The target was the TipAS antibiotic-recognition domain-containing protein from Actinomycetes.

Target sequence: MQPDRTYGSSGLDQTEATADGTALIGNFESHTRHLSSPEEREALARKIGEEWNQISSRLAELYATGVPSDDPRAQEVIQQHYNWLRYFWTPDRDSYLRLAEVYANQPKFRKRIERRKPKGLAGYLRDAMTTYAWARLS

Starting minibinder sequence: PKVSELSPEKLRELKEARIWAELVWAMIVPMEDEGTEEDLKDIKEDLDKAAKLLREFVPDEPVDEAEEDFENGKPGDAFQKLVKLFDEVLSS

This is the structural model for those sequences.
């Protein structure tokens, strides 16, 4: 059984999957290609959404109480965000940094991240992801 | 057309479009019955771009099915189908 994806995820230390976008595509294919029934796809979608809600709500609480984005508590939430992205692909440093800027700068993502949450959360997420990327990814 | 026959630029376009569709799908799931009309308008452009690109590689029918899901108020199902189609193209 693999280690807990929240902490010490094997995806963080894997060298075989850090190449270009081919690695990104390969990971997503393994998660979605074998799902054959609408019920299985729907159940996966619900799980993905619930985990996003938990991650974003925890991050919003930290942001609202003034916790800096580089604080270990914020970084622990970002570890959970990184593990959550592995439903889709395994980001390397550059792709994680690119996603961070998408979250902060693309209105459709920023609006979704900040819905019913403090204004500025998308920027806080971007800053926390940036810290994580330079500290933990390559 | 097969993935091996694509220019590097086209292959990158396909890979990025798949990731973009995945990101839109991930953001849609929490808004199921509670997504706003404005949210749907914002992602309609993403749907249209993905559909246009996919029609270069797959028959119209599966793309039409995803578009029908969207028009029936099921954007999550729509984007899930688009992601599956991108997977089929990229694994061909």
């Amino acid at each position: 059984m693999q280690p807990d994806r929240t902490y010490g995820s094997s995806g963080l230390d894997q060298t075989e999957a850090t190449a270009d976008g081919t690695a990104l595509i390969g990971n997503f294919e393994s998660h979605t290609r074998h799902l054959s029934s609408p019920e299985e796809r729907e159940a996966l979608a619900r799980k993905i959404g619930e985990e996003w809600n938990q991650i974003s709500s925890r991050l919003a609480e930290l942001y609202a109480t003034g916790v800096p984005s580089d604080d270990p508590r914020a970084q622990e939430v970002i570890q959970q965000h990184y593990n959550w992205l592995r439903y889709f692909w395994t980001p390397d440093r550059d792709s994680y940094l690119r996603l961070a800027e998408v979250y902060a700068n693309q209105p459709k993502f920023r609006k979704r991240i900040e819905r019913r949450k403090p204004k500025g959360l998308a920027g806080y997420l971007r800053d926390a992801m940036t810290t994580y990327a330079w500290a933990r990814l390559s | 057309p097969k993935v091996s026959e694509l220019s590097p630029e086209k292959l990158r376009e396909l890979k990025e479009a798949r990731i973009w569709a995945e990101l839109v799908w991930a953001m849609i799931v929490p808004m199921e019955d509670e997504g706003t009309e404005e949210d749907l308008k914002d992602i309609k452009e993403d749907l249209d771009k993905a559909a246009k690109l996919l029609r270069e590689f797959v028959p119209d029918e599966p793309v039409d099915e995803a578009e029908e899901d969207f028009e029936n108020g099921k954007p999550g199902d729509a984007f899930q189908k688009l992601v599956k189609l991108f997977d089929e193209v990229l694994s061909s």

Nothing was measured at the bench; all structures and effects on binding are a model's predictions.

The first variant, M27D/I28K, was inferior to the start by the score and was dropped. Binder Met27 had rested against target Trp52, Phe109 and Arg112, while Ile28 only grazed that arginine. No reliable pose emerged afterward. Placing charges near aromatic rings may have been costly, though neither edit was tested alone.

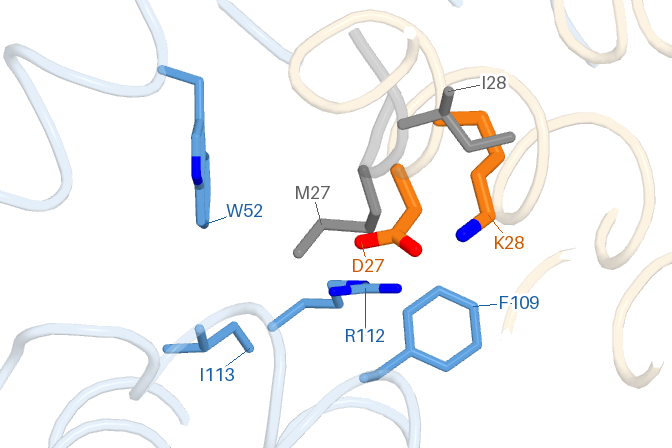
M27D/I28K near target Trp52, Phe109 and Arg112, with old side chains gray, new ones orange and target residues blue. Only one of the repeated predictions is pictured each time, with dashes for its possible hydrogen bonds; a bond that most other predictions lack is treated as absent in the text.

E22R was far superior by the score and became the best design so far. The binder shifted, and position 22 traded target Phe88 for Trp89. Binder Leu23 gained target Val102, binder Val29 gained target Ile48 and Phe88, and binder Arg12 escaped the like charge of target Arg98. Although some packing was lost, this reseating may have mattered as much as the arginine's own contact.

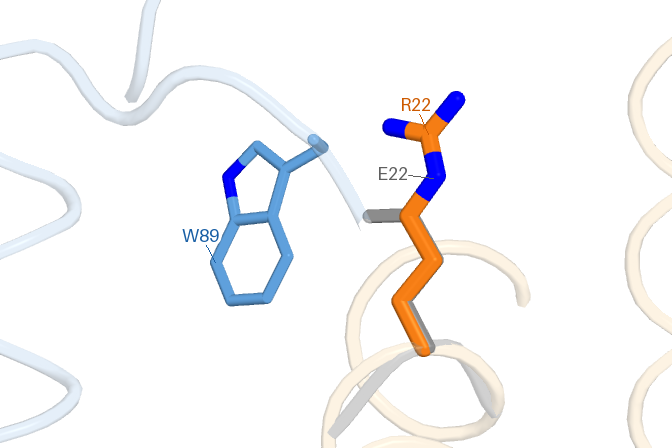
E22R beside target Trp89, with the old binder laid onto the new pose.

Adding L23F/D42E gave a far superior variant by the score, and both edits were kept. Binder Phe23 retained leucine's contacts with target Trp89, Leu99, Val102 and Phe109 and also reached Arg98, plausibly filling this largely hydrophobic patch better. Binder Glu42 preserved a salt bridge to target Lys111 and a backbone hydrogen bond with Lys108. The pose moved again, bringing binder Met31 against target Trp52.

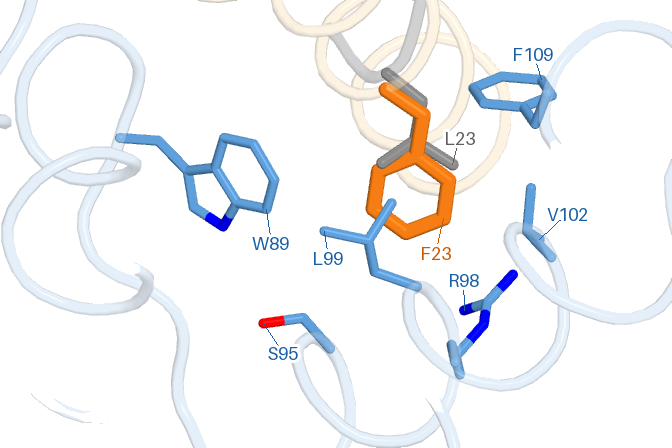
L23F among target Trp89, Arg98, Leu99, Val102 and Phe109.

I19E/M27L was superior by the score and was carried forward. Binder Ile19 had simply leaned on target Arg98; glutamate kept that contact, formed a salt bridge with it and hydrogen-bonded to target Ser95. Binder Glu16 lost its own bridge to that arginine. Binder Leu27 still met target Phe109 and Arg112, but not Lys108. The new polar contacts seemed the likelier source of the gain, though the edits were not separated.

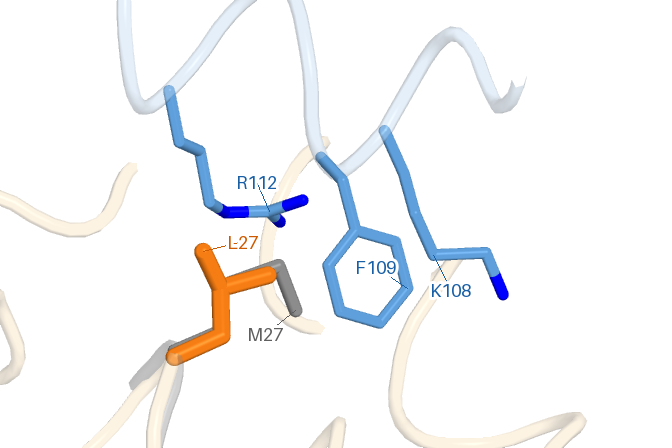
M27L beside target Lys108, Phe109 and Arg112.

By the score, W25H was about level with the best design so far and was not adopted. Binder Trp25 had spanned target Phe28 and Phe88, whereas the smaller histidine reached only Phe88. This suggested that the second contact was dispensable, or offset by binder Val29 newly touching target Ala45.

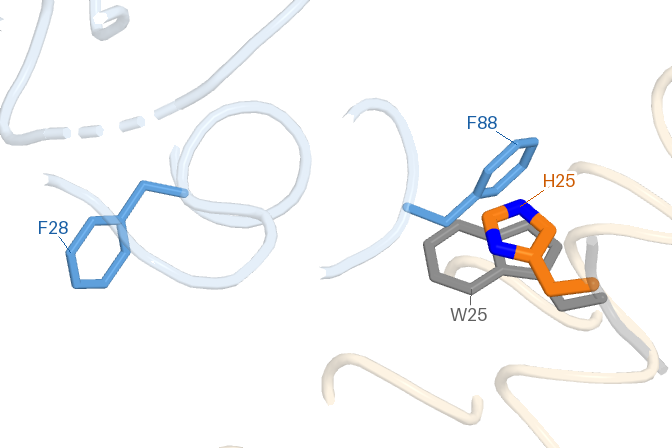
W25H beside target Phe28 and Phe88.

F23W/Q80Y proved inferior by the score. Binder Trp23 met the same five target residues as phenylalanine, and binder Tyr80, like glutamine, lay against target Phe28. Binder Glu19 lost its packing against target Arg98. The larger ring at 23 may have crowded the patch, but such similar contacts left the cause uncertain.

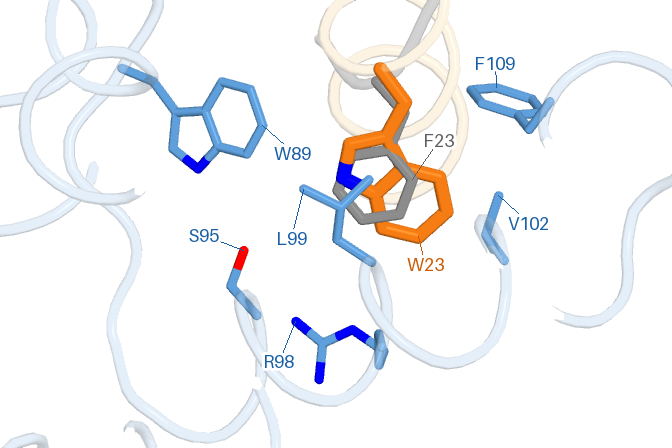
F23W among target Trp89, Arg98, Leu99, Val102 and Phe109.

E42A/D77Q left the score essentially unchanged and was set aside. Binder Ala42 gave up the salt bridge to target Lys111 and packing against Lys108, but kept the backbone hydrogen bond. Binder Asp77 had only brushed target Arg41, and glutamine found no lasting partner. The bridge apparently added little, as is common where water competes for charged groups.

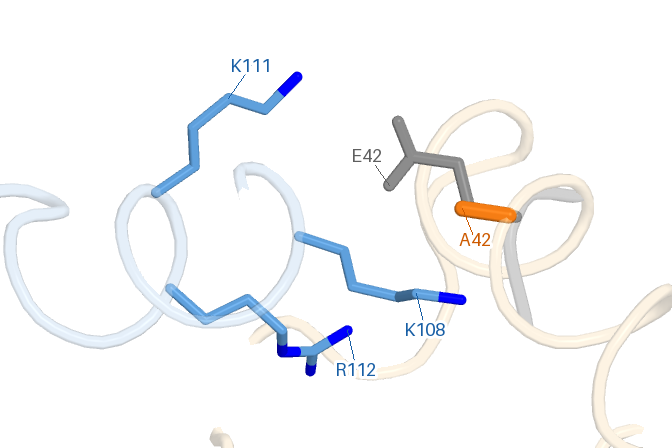
E42A near target Lys108, Lys111 and Arg112.

The single edit F23L was far inferior by the score. Leucine retained the four hydrophobic partners but no longer reached target Arg98, and binder Glu19 lost its hydrogen bond to target Ser95. This isolated phenylalanine's advantage over leucine and suggested that it had driven the earlier L23F/D42E gain, perhaps by both filling the patch and positioning its neighbor.

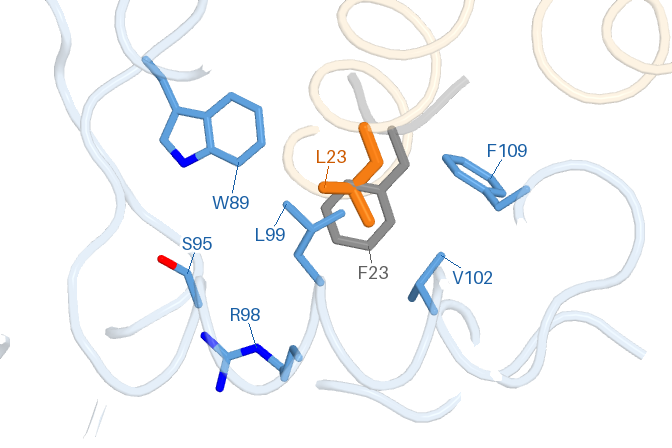
F23L among target Trp89, Ser95, Arg98, Leu99, Val102 and Phe109.

F23I/I43Q scored about the same as the best design so far, which stayed in place. Binder position 43 exchanged a glancing contact with target Lys108 for one with Arg112. Binder Ile23 touched the same residues as leucine had and likewise missed target Arg98, so that contact alone could not explain leucine's result. Here binder Glu19 kept its bond to target Ser95, hinting that side-chain shape mattered and a ring was not essential.

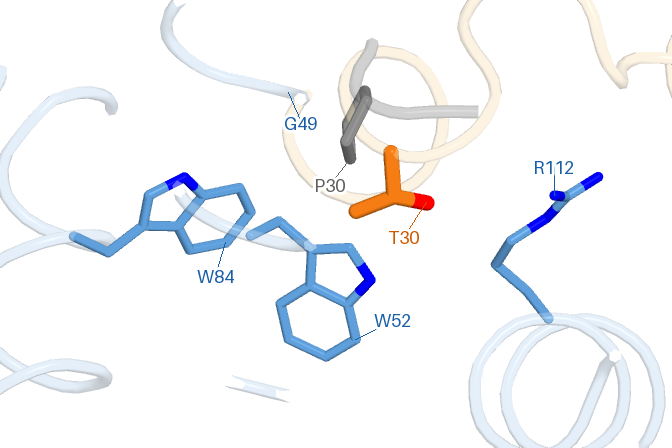
F23I among target Trp89, Ser95, Arg98, Leu99, Val102 and Phe109.

With P30Y/D39Y, the design became inferior by the score. Binder Tyr30 kept proline's contacts with target Trp52 and Trp84 in a shifted pose. Binder Asp39 had formed salt bridges with target Arg112 and Arg115, while tyrosine held no stable contact. Either the lost charge pairing or the extra bulk at 30 could have been responsible.

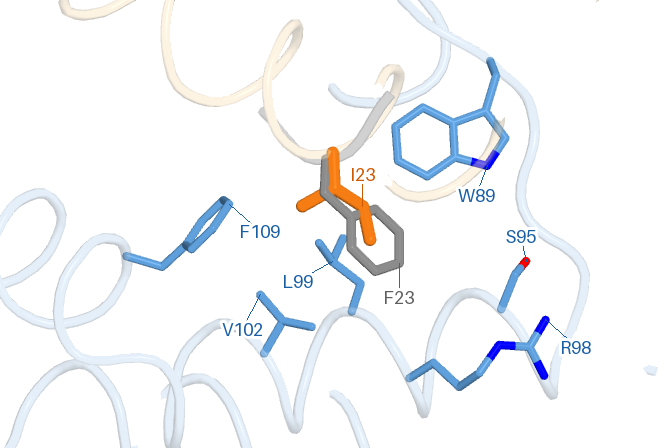
P30Y near target Gly49, Trp52, His81, Trp84 and Tyr103.

P30T/D77F roughly tied by the score and was not kept. Binder Thr30 added target Arg112 to proline's two tryptophan partners, and binder Phe77 settled against target Pro38, Arg41 and Glu42. As the pose moved, however, binder Asp39 lost its bridge to target Arg115, and binder Glu42 its backbone bond with target Lys108. Gains and losses may have canceled.

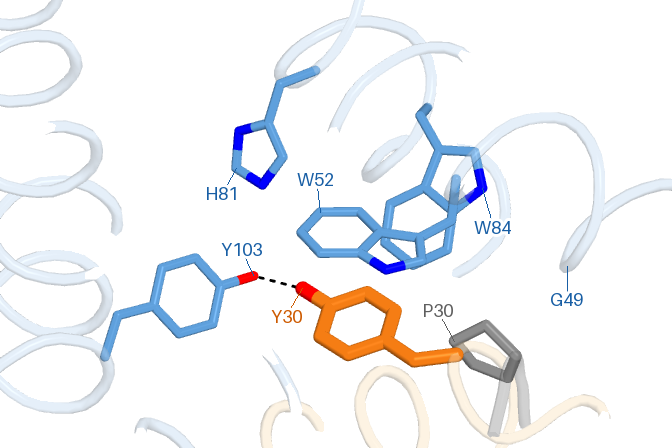
P30T near target Gly49, Trp52, Trp84 and Arg112.

R22I/F23T came out inferior by the score. Binder Ile22 still touched target Trp89, but binder Thr23 kept only target Phe109 of phenylalanine's partners. A small, polar side chain probably left the hydrophobic patch underfilled, although removing the arginine may also have contributed.

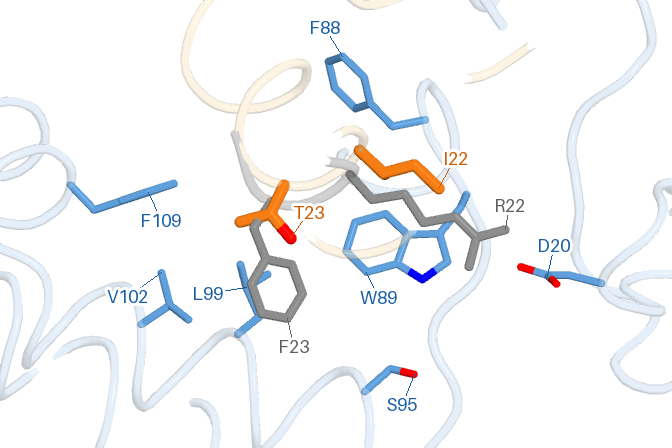
R22I/F23T near target Phe88, Trp89, Leu99, Val102 and Phe109.

I43Y/Q80A made little difference to the score and was left behind. Where isoleucine had only skimmed target Lys108, binder Tyr43 pressed against it and hydrogen-bonded to target Arg112. Binder Ala80 lost contact with target Phe28, and in the shifted pose binder Glu42 lost its bridge to target Lys111. Again, new contacts came with losses elsewhere.

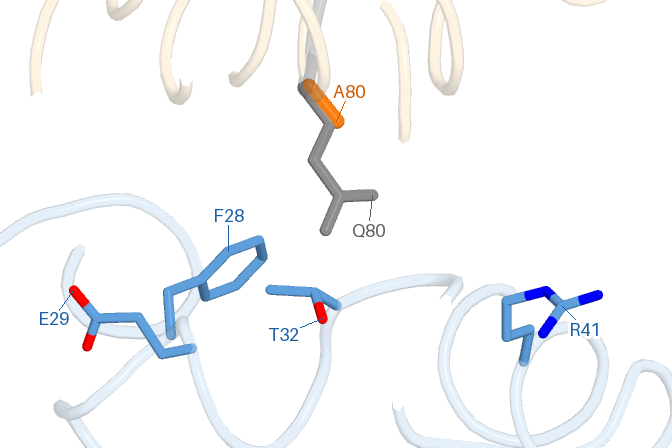
Q80A near target Phe28, Glu29, Thr32 and Arg41.

By the score, R22F/M31N was far inferior. Binder Phe22 kept target Trp89 and added Ile25. Binder Met31 had nestled against target Trp52 and Arg112, which the shorter, polar asparagine scarcely reached. Losing methionine's flexible hydrophobic surface was a plausible cause, but could not be separated from losing binder Arg22.

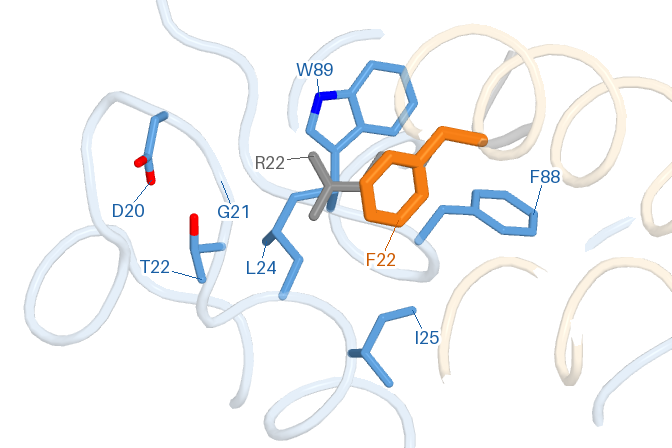
R22F near target Asp20, Ile25, Phe88 and Trp89.

R22P/Q80R was inferior by the score. Binder Pro22 still met target Trp89, but proline tends to strain a helix, and nearby binder Glu19 lost its bond to target Ser95. Binder Arg80 left target Phe28 and sat near the like charge of target Arg41. Strain, repulsion or both may have counted.

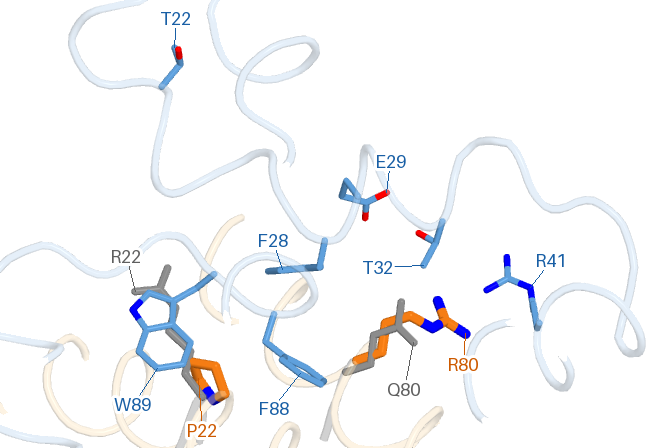
R22P/Q80R near target Phe28, Arg41, Phe88 and Trp89.

R18L/Q80L was comparable by the score, so neither edit was retained. Binder Leu18 lost arginine's salt bridge to target Asp20 without finding another partner, while binder Leu80 preserved the contact with target Phe28. This bridge, too, appeared dispensable.

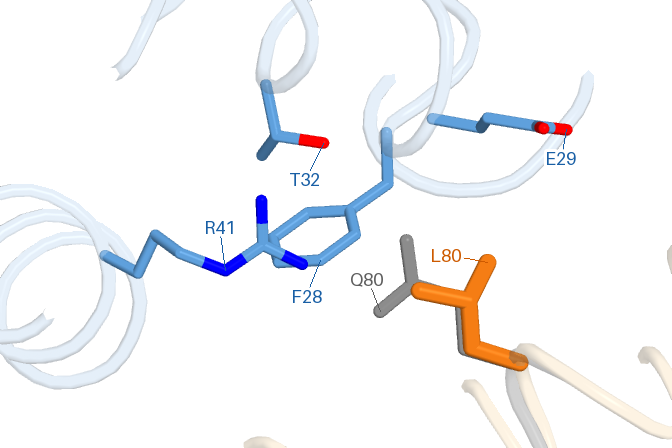
Q80L near target Phe28, Glu29, Thr32 and Arg41.

The best design overall carried I19E/E22R/L23F/M27L/D42E. It was far superior to the start by the score, and its interface was predicted with confidence.

Final sequence: PKVSELSPEKLRELKEAREWARFVWALIVPMEDEGTEEDLKEIKEDLDKAAKLLREFVPDEPVDEAEEDFENGKPGDAFQKLVKLFDEVLSS

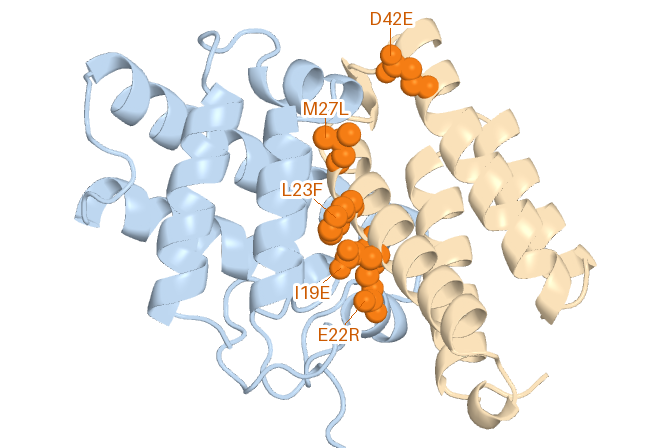
The final complex, with the target pale blue, the binder pale orange and side chains that differ from the start as orange spheres.

The predictions favored a binder whose first helix covered the target's aromatic surface, using binder Trp20, Phe23, Trp25, Ala26, Leu27 and Val29, followed by Pro30 and Met31 in the loop. The clearest preferences were phenylalanine over leucine at 23, where isoleucine was tolerated in a paired edit, and arginine over glutamate at 22. Paired edits gave more tentative support to an acid at 19 facing target Arg98 and Ser95, a hydrophobic side chain at 31 against target Trp52, and an acid at 39 facing target Arg112 and Arg115. Binder positions 18, 25, 42, 43 and 77 accepted changes, as did 80 with alanine or leucine.

The predictions disfavored variants with charges at binder 27 and 28, tryptophan or threonine at 23, isoleucine, phenylalanine or proline at 22, asparagine at 31, tyrosines at 30 and 39, or arginine or tyrosine at 80, though each of these edits was seen only alongside another.